Substitutions in a minibinder against a DUF835 protein

The target was a DUF835 domain-containing protein from Thermococci, and the sequence used may represent a single domain. Its site combined a helical face, partly hydrophobic and partly charged, with a neighbouring strand and loops.

Target sequence: MLNMFKSNRNQKRDSNLNCKVIHYSELSEILSIFSEEEKIMITREPPKEETNTIYFWLSKVEHPNAISPTKLYILEEAVRAALKDNKGKVIIFDAFEYIKVENGTTAALRFVGKLRDMALLSNSKFVISVSDALDEREKAFLKRIIDE

Starting binder, 94 residues: DNYVSARLASFPDDPNEYAIFLLIKIDGIYNYLNKPFKLDPSLSKKEADKIAEKILEKGVKELIKELKKDYDVEVSKSKRGNIIAYRIDLKKLN

Backbone model:
């Protein structure tokens, strides 16, 4: 019992605990580690129901809950607002390829760096989920930004 | 615990475009709303910024009026670069 508890908690405590790049197939496992109240989700899908999780839905759909993927500074300010009084969150960013396509690689990487810095300044964790559509060079650049 | 954060942002690459967004936390439940809008492109940046700020201020005043029906309200305003923010802290009435 103690080892299972320590394994679940301490698995995330190493030098990369605050910031990590994962494959999207790992996302479900990572989400299960954190309570709903701890999460800030940046995703391409809206929340399915009322939730204690903060959702930032990236979409070009004309909807008051949607943030356009080309309006990254709005997303930045929305995340900053969410972190201001809720230190100890985990930001789950599951939309990197979308913002890369819409803004270009340089702008997308710069934005990820801003989110990482904001998370660290607020004692929050930052997890970015990527797919196989990202080539190995791009994954390496991303890991370098996240792990710095 | 309960609050509304209301913010105005401008788009650096589209000087006549703005967005107002709300992050609402009530009884542990979060809701996010935003409304992008454009102003007349013939306006100078200073003129457009003033108009956009007045739009935000009017919306916040109307929101506070509604919130005061159910809450004791504490409002603060801040500005960081081109971001203008209102924080509306809510305490339930007895």
């Amino acid at each position: 019992m103690l080892n299972m508890f320590k394994s679940n908690r301490n698995q995330k405590r190493d030098s990369n605990l605050n910031c990590k790049v994962i494959h999207y197939s790992e996302l479900s496992e990572i989400l299960s580690i954190f309570s709903e109240e701890e999460k800030i989700m940046i995703t391409r899908e809206p929340p399915k129901e009322e939730t204690n999780t903060i959702y930032f839905w990236l979409s070009k759909v004309e909807h008051p809950n949607a943030i356009s993927p080309t309006k990254l500074y709005i997303l930045e300010e929305a995340v900053r607002a969410a972190l201001k009084d809720n230190k100890g969150k985990v930001i789950i960013f599951d939309a990197f390829e979308y913002i890369k396509v819409e803004n270009g690689t340089t702008a997308a990487l710069r934005f990820v760096g801003k989110l990482r810095d904001m998370a660290l300044l607020s004692n929050s964790k930052f997890v970015i989920s990527v797919s196989d559509a990202l080539d190995e060079r791009e994954k390496a650049f991303l890991k370098r930004i996240i792990d710095e | 615990d309960n609050y509304v954060s209301a913010r105005l942002a401008s788009f650096p690459d589209d000087p006549n475009e703005y967005a107002i967004f709300l992050l609402i936390k009530i009884d542990g439940i979060y809701n996010y709303l935003n409304k992008p809008f454009k102003l007349d492109p013939s306006l100078s940046k200073k003129e457009a910024d003033k108009i956009a700020e007045k739009i935000l201020e009017k919306g916040v005043k109307e929101l506070i009026k509604e919130l005061k029906k159910d809450y004791d309200v504490e409002v603060s305003k801040s500005k960081r670069g081109n971001i203008i923010a209102y924080r509306i802290d809510l305490k339930k009435l007895n």

All structures and effects on binding were computed with a model, and none was measured.

In the starting design, binder residues Phe11, Ala19, Phe21 and Leu23 lay along the target's helical face, from Tyr73 to Ala82. The binder strand from Ile29 to Asn34 ran past target Thr51, Ile54, Phe56 and the loop around Pro64, and several salt bridges completed the interface. This design served as the first lead, and each mutant was built on and compared with the current lead.

The first mutant had methionine in place of binder Asn34. With this substitution included, the binder was predicted to fall far short of the current lead. Asn34 had made a backbone hydrogen bond with target Pro64, while its side chain bonded to the backbone of Pro64 and Ala66. Methionine has no amide to do that job, a plausible cause, although the mutant could not be placed reliably on the target.

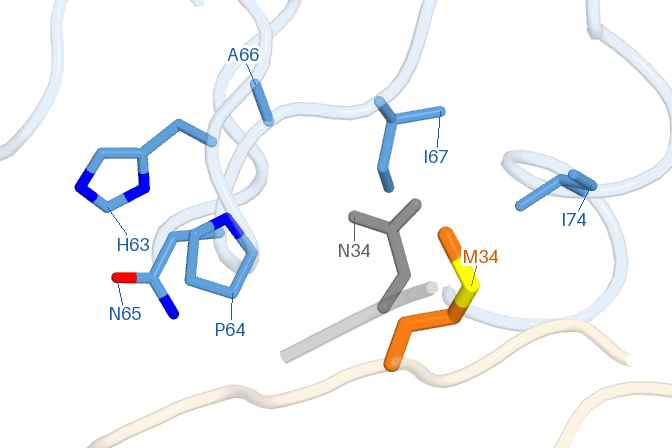
Methionine (orange) in place of binder Asn34 (gray), with target residues including Pro64, Asn65 and Ala66 in blue. Only one of the repeated predictions is pictured each time, with dashes for its possible hydrogen bonds; the text goes by what most predictions agree on, which may be fewer bonds.

Applied to the current lead, histidine in place of binder Asp14 strongly favored predicted binding. The aspartate had made no steady contact from its loop, whereas histidine rested against target Tyr73, probably a good pairing of rings. Binder Glu17 also gained a hydrogen bond to Tyr73, while binder Arg7 lost its salt bridge to target Glu77. His14 was carried forward.

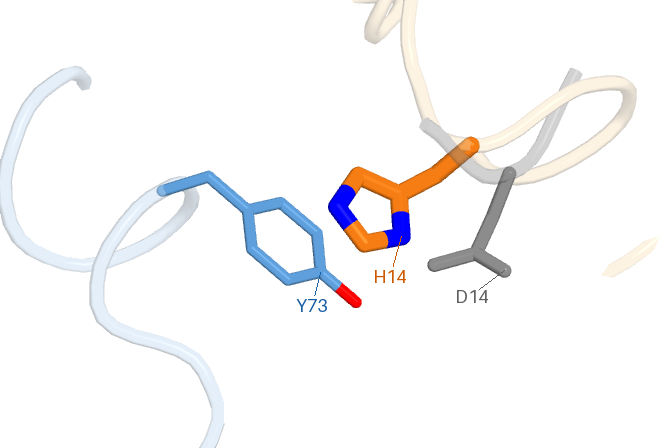
Histidine in place of binder Asp14 near target Tyr73, with the old binder laid onto the new pose.

Given threonine in place of binder Tyr3, the model expected diminished binding. The tyrosine had hydrogen-bonded to target Asn86. Threonine also carries a hydroxyl but made no steady contact, presumably because it was too short. Binder Leu23 lost its packing against target Ile54 and Ala82 as well.

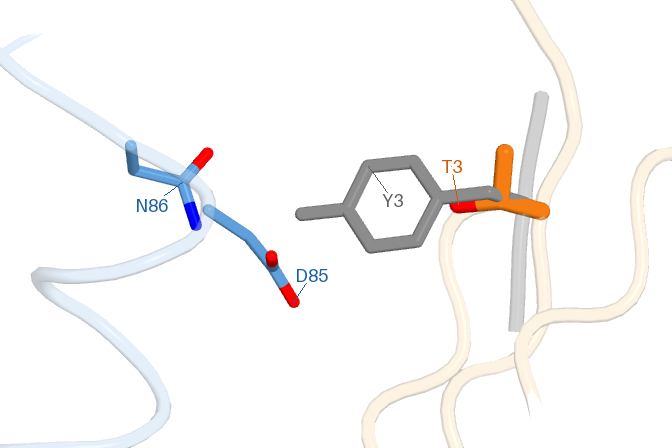
Threonine in place of binder Tyr3, with target Asp85 and Asn86.

With glutamate in place of its Arg80, the binder was predicted to outbind the current lead. This strand arginine had paired with target Glu77 in the starting design but had no steady partner once His14 was present. Reversing the charge produced a salt bridge with target Lys84, the likely source of the gain. Glu80 was kept.

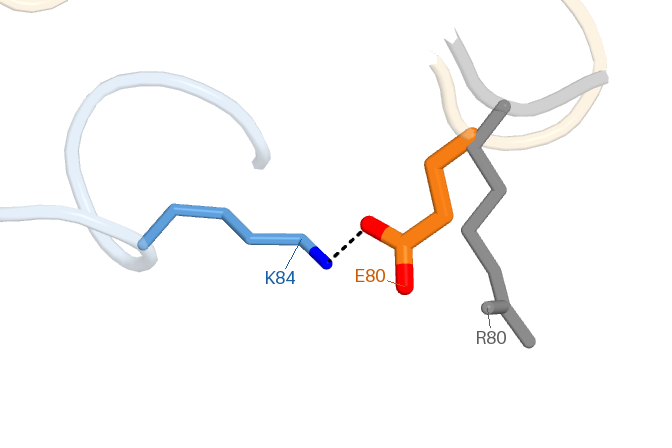
Glutamate in place of binder Arg80, with target Lys84.

Introduced into the current lead, leucine in place of binder Asn34 strongly disfavored modelled binding. Leucine kept the backbone hydrogen bond with target Pro64 and packed against Ile67 and Ile74, but the side-chain bonds to Pro64 and Ala66 disappeared. The hydrophobic contact apparently could not repay the cost of leaving those polar backbone groups without their partner.

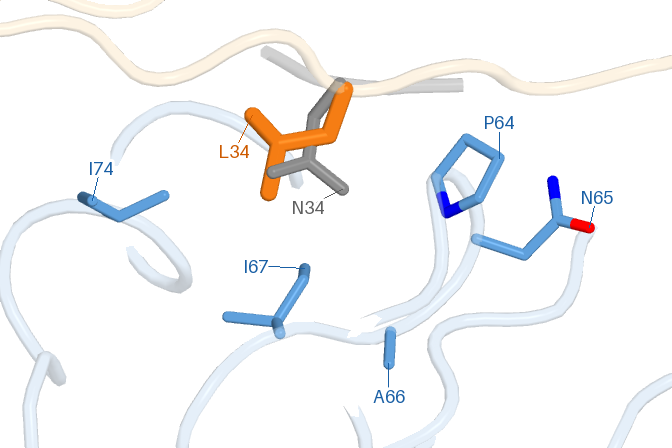
Leucine in place of binder Asn34, with target Pro64, Ala66, Ile67 and Ile74.

Given asparagine in place of binder Tyr3 and leucine in place of Gly28, the model expected much weaker binding. Tyr3 had bonded to target Asn86, and the backbone of Gly28 to target Asn52. No dependable complex emerged. Loop glycines often adopt conformations that other residues resist, but the effects of the two substitutions could not be separated.

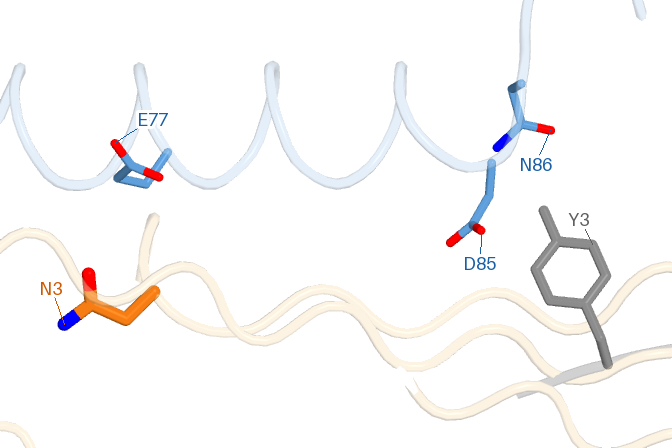
Asparagine in place of binder Tyr3, laid onto the earlier pose, with target Asp85 and Asn86.

Carrying arginine in place of its Ser5, the binder was predicted to underperform the current lead. The serine's hydrogen bond to target Asp85 gave way to a salt bridge and packing, but binder Tyr3, on the same strand, lost its bond to target Asn86. The bulky arginine may have disturbed its neighbour, and an exposed salt bridge often yields little because water competes for both charges.

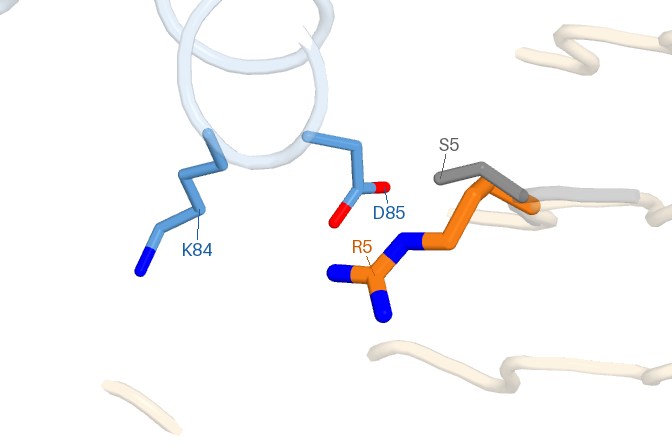
Arginine in place of binder Ser5, with target Lys84 and Asp85.

Applied to the current lead, glutamate in place of binder His14 disfavored predicted binding. Glutamate still lay against target Tyr73, and binder Glu17 gained a salt bridge with target Lys71, so the contacts alone did not explain the loss. Since aspartate had also fared worse than histidine, an acidic side chain may suit this position poorly.

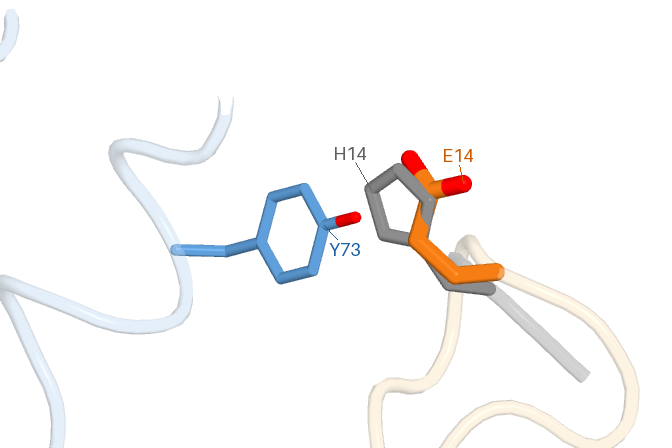
Glutamate in place of binder His14, with target Tyr73.

Given tyrosine in place of binder Phe11 and tryptophan in place of Glu80, the model expected greatly diminished binding. Tyr11 retained the phenylalanine's contacts with target Tyr73 and Ile74 but not Glu77. Trp80 leaned on target Lys84 without offering it an opposite charge. The lost salt bridge was a reasonable suspect, though the added hydroxyl could also have contributed.

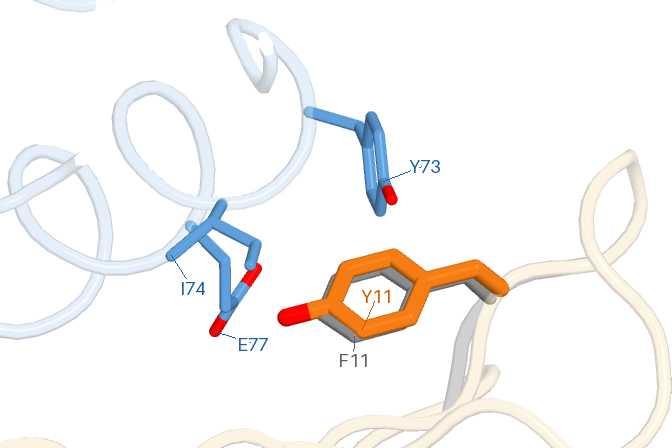
Tyrosine in place of binder Phe11, with target Tyr73, Ile74 and Glu77.

With valine in place of its His14 and tryptophan in place of Glu80, the binder was predicted to trail the current lead by a wide margin. Valine touched target Tyr73 but offered no ring, and packing again replaced the salt bridge to target Lys84. Both earlier gains had been altered together, so neither substitution could take the blame alone.

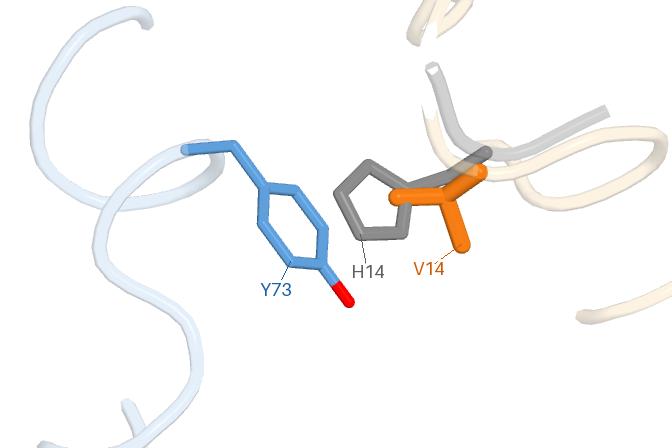
Valine in place of binder His14, with target Tyr73.

In the current lead, proline in place of binder Glu17 disfavored computed binding. The glutamate's hydrogen bond to target Tyr73 vanished, and proline found no steady partner. New bonds from binder Asn16 to target Lys71 and Tyr73 apparently did not compensate. Proline lacks a backbone amide hydrogen and may also have unsettled the strand.

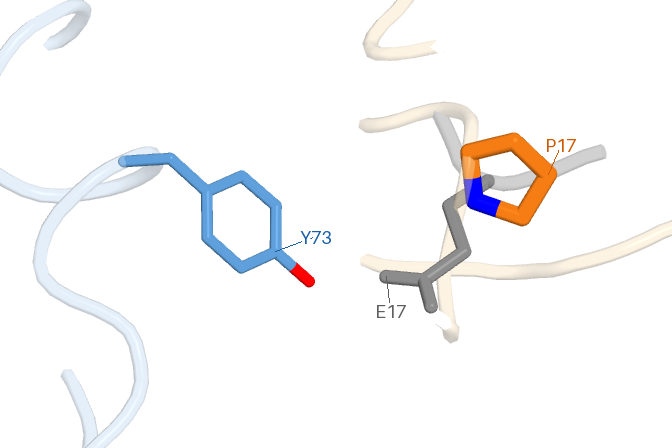
Proline in place of binder Glu17, with target Tyr73.

Given leucine in place of binder Phe21 and valine in place of Pro36, the model expected improved binding. Leu21 stayed against target Glu77 and Ala78 but gave up Ile74. Val36 packed against that isoleucine, which the proline had only grazed. Binder Ala19 also met Ile74, and Glu17 regained its salt bridge to target Lys71. The two strands may have fitted the helix better, though neither substitution was tested alone. Both were carried forward.

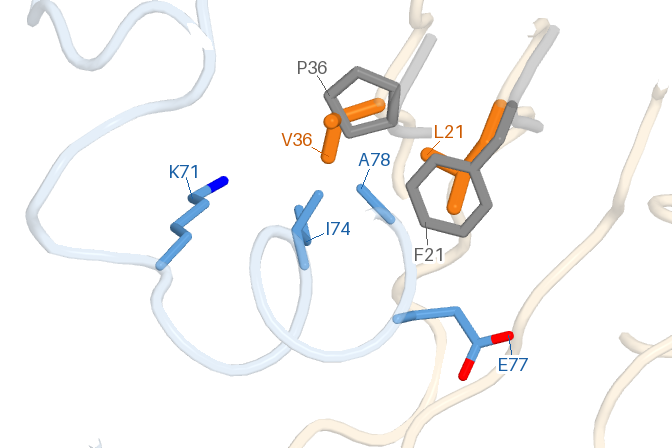
Leucine in place of binder Phe21 and valine in place of Pro36, with target Lys71, Ile74, Glu77 and Ala78.

With tryptophan in place of its His14 and leucine in place of Gly28, the binder was predicted to fall far below the current lead. His14 had rested on target Tyr73, while Gly28 had brushed Thr51 and Asn52. The mutant's placement was too uncertain to interpret. This happened to both mutants containing Leu28, casting suspicion on the leucine without isolating it.

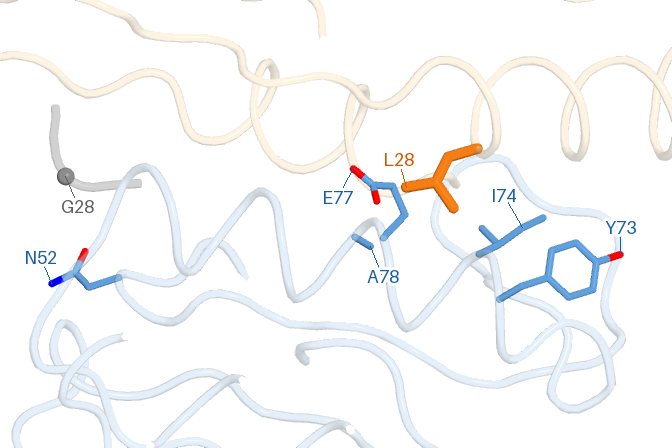
Leucine in place of binder Gly28, laid onto the earlier pose, with target residues including Asn52.

Applied to the current lead, lysine in place of binder Ile29 was about neutral for predicted binding. Both side chains lay against target Glu50 and Thr51, and no salt bridge formed. The lysine's hydrocarbon stem probably stood in for the isoleucine. The lead kept Ile29.

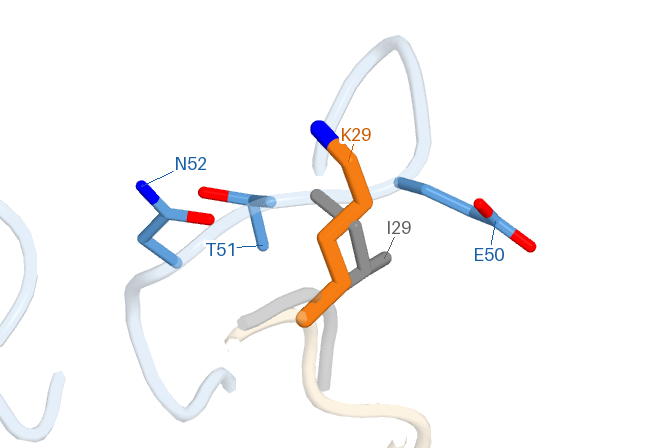
Lysine in place of binder Ile29, with target Glu50, Thr51 and Asn52.

Given serine in place of binder Arg7 and phenylalanine in place of Tyr32, the model expected far weaker binding. Arg7 had touched target Ala81, while Tyr32 had nestled among Phe56, Ile67 and Ala78 and made a backbone hydrogen bond to Asn65. With no trustworthy structure for the mutant, it remained unclear whether the shortened side chain, the missing hydroxyl or both mattered.

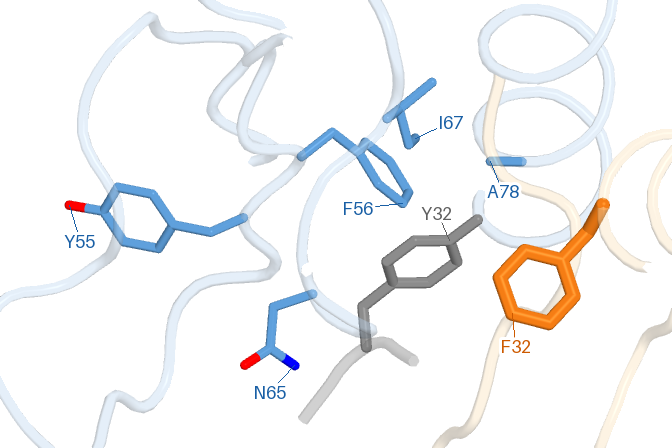
Phenylalanine in place of binder Tyr32, laid onto the earlier pose, with target Phe56, Asn65, Ile67 and Ala78.

Carrying asparagine in place of its Ser5 and tryptophan in place of Leu23, the binder was predicted to underperform the current lead. Asn5 hydrogen-bonded to target Asp85, which the serine by then scarcely reached. Trp23 lay on target Ala78 and Ala81 instead of Ile54 and Ala82, and binder Tyr3 lost its bond to Asn86. The large ring may not have fitted the leucine's space, though either substitution could have been responsible.

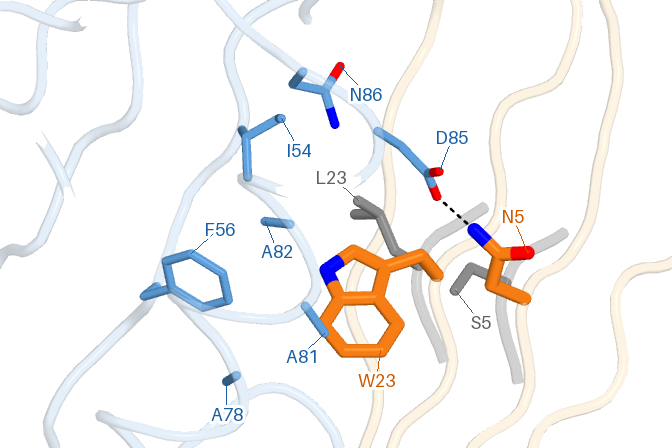
Tryptophan in place of binder Leu23 and asparagine in place of Ser5, with target Ile54, Ala78, Ala81, Ala82 and Asp85.

Applied together to the current lead, leucine in place of binder Glu17 and isoleucine in place of Leu23 strongly disfavored modelled binding. Leu17 still touched target Tyr73 but could neither hydrogen-bond to it nor pair with Lys71. Ile23 kept target Ala82 while trading Ile54 for Ala81. The lost polar bonds and the shifted packing could each have contributed.

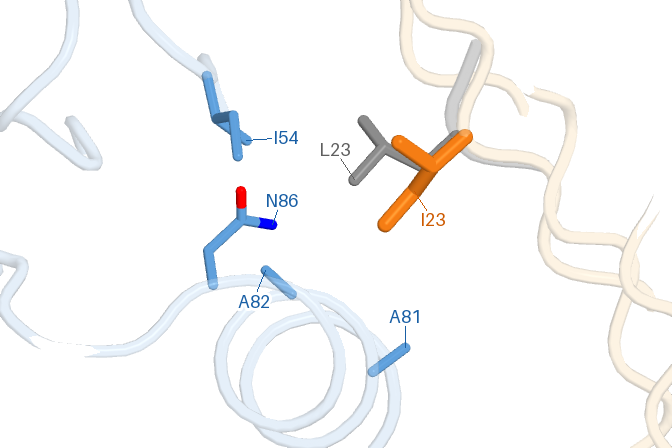
Isoleucine in place of binder Leu23, with target Ile54, Ala81 and Ala82.

Given tryptophan in place of binder Asn34, the model expected sharply diminished binding. Tryptophan kept the backbone bond with target Pro64, bonded to Ala66 and packed against Ile67 and Ile74. However, the side-chain bond to Pro64 was gone, and binder Ala19 and Leu23 lost their packing. As with methionine and leucine, a larger hydrophobic group seemed unable to replace the compact amide.

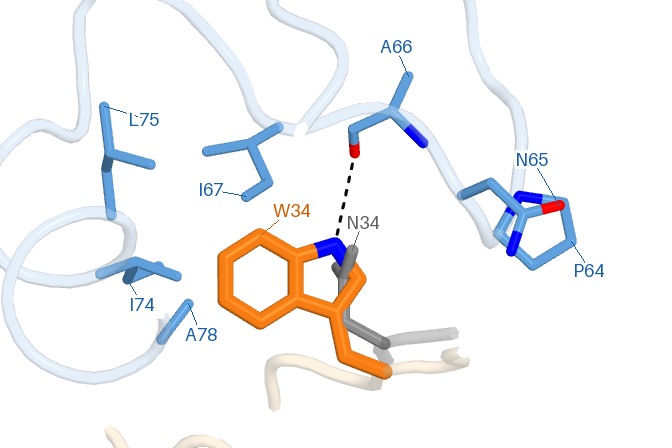
Tryptophan in place of binder Asn34, with target Pro64, Ala66, Ile67 and Ile74.

The best design overall carried His14, Leu21, Val36 and Glu80. Its interface was modelled with confidence, and its predicted binding was far better than that of the start.

Best binder sequence: DNYVSARLASFPDHPNEYAILLLIKIDGIYNYLNKVFKLDPSLSKKEADKIAEKILEKGVKELIKELKKDYDVEVSKSKEGNIIAYRIDLKKLN

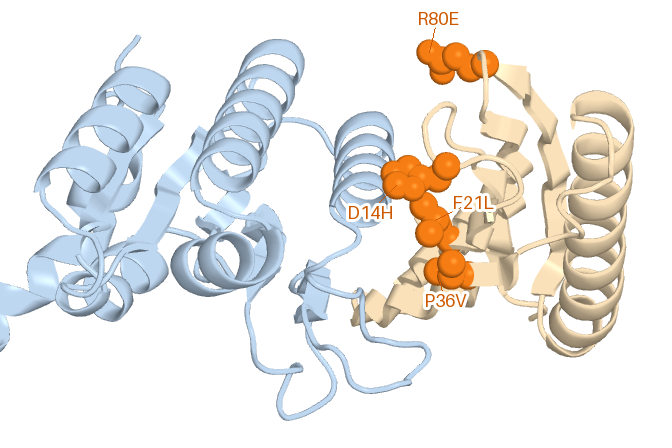
The whole final complex, with the target pale blue, the binder pale orange and side chains that differ from the start as orange spheres.

Taken together, the predictions favored a hydrophobic centre bordered by well-placed polar groups. Binder Phe11, Ala19, Leu21, Leu23, Tyr32 and Val36 covered the target's helix and adjoining surface, with Leu21 and Val36 supported only as a pair. The clearest preferences were for asparagine at binder position 34, bonding to the backbone of the target's Pro64 loop, and histidine at 14, against target Tyr73. The model also favored glutamates at 17 and 80, facing target Lys71 and Lys84, and a tyrosine at 3 that reached target Asn86. Position 29 accepted either isoleucine or lysine.

The predictions argued against hydrophobic replacements at binder position 34, acids at 14, proline at 17 and arginine at 5. On the weaker evidence of double mutants, they also favored leaving binder Arg7, Phe11, Leu23, Gly28 and Tyr32 alone and keeping tryptophan out of position 80.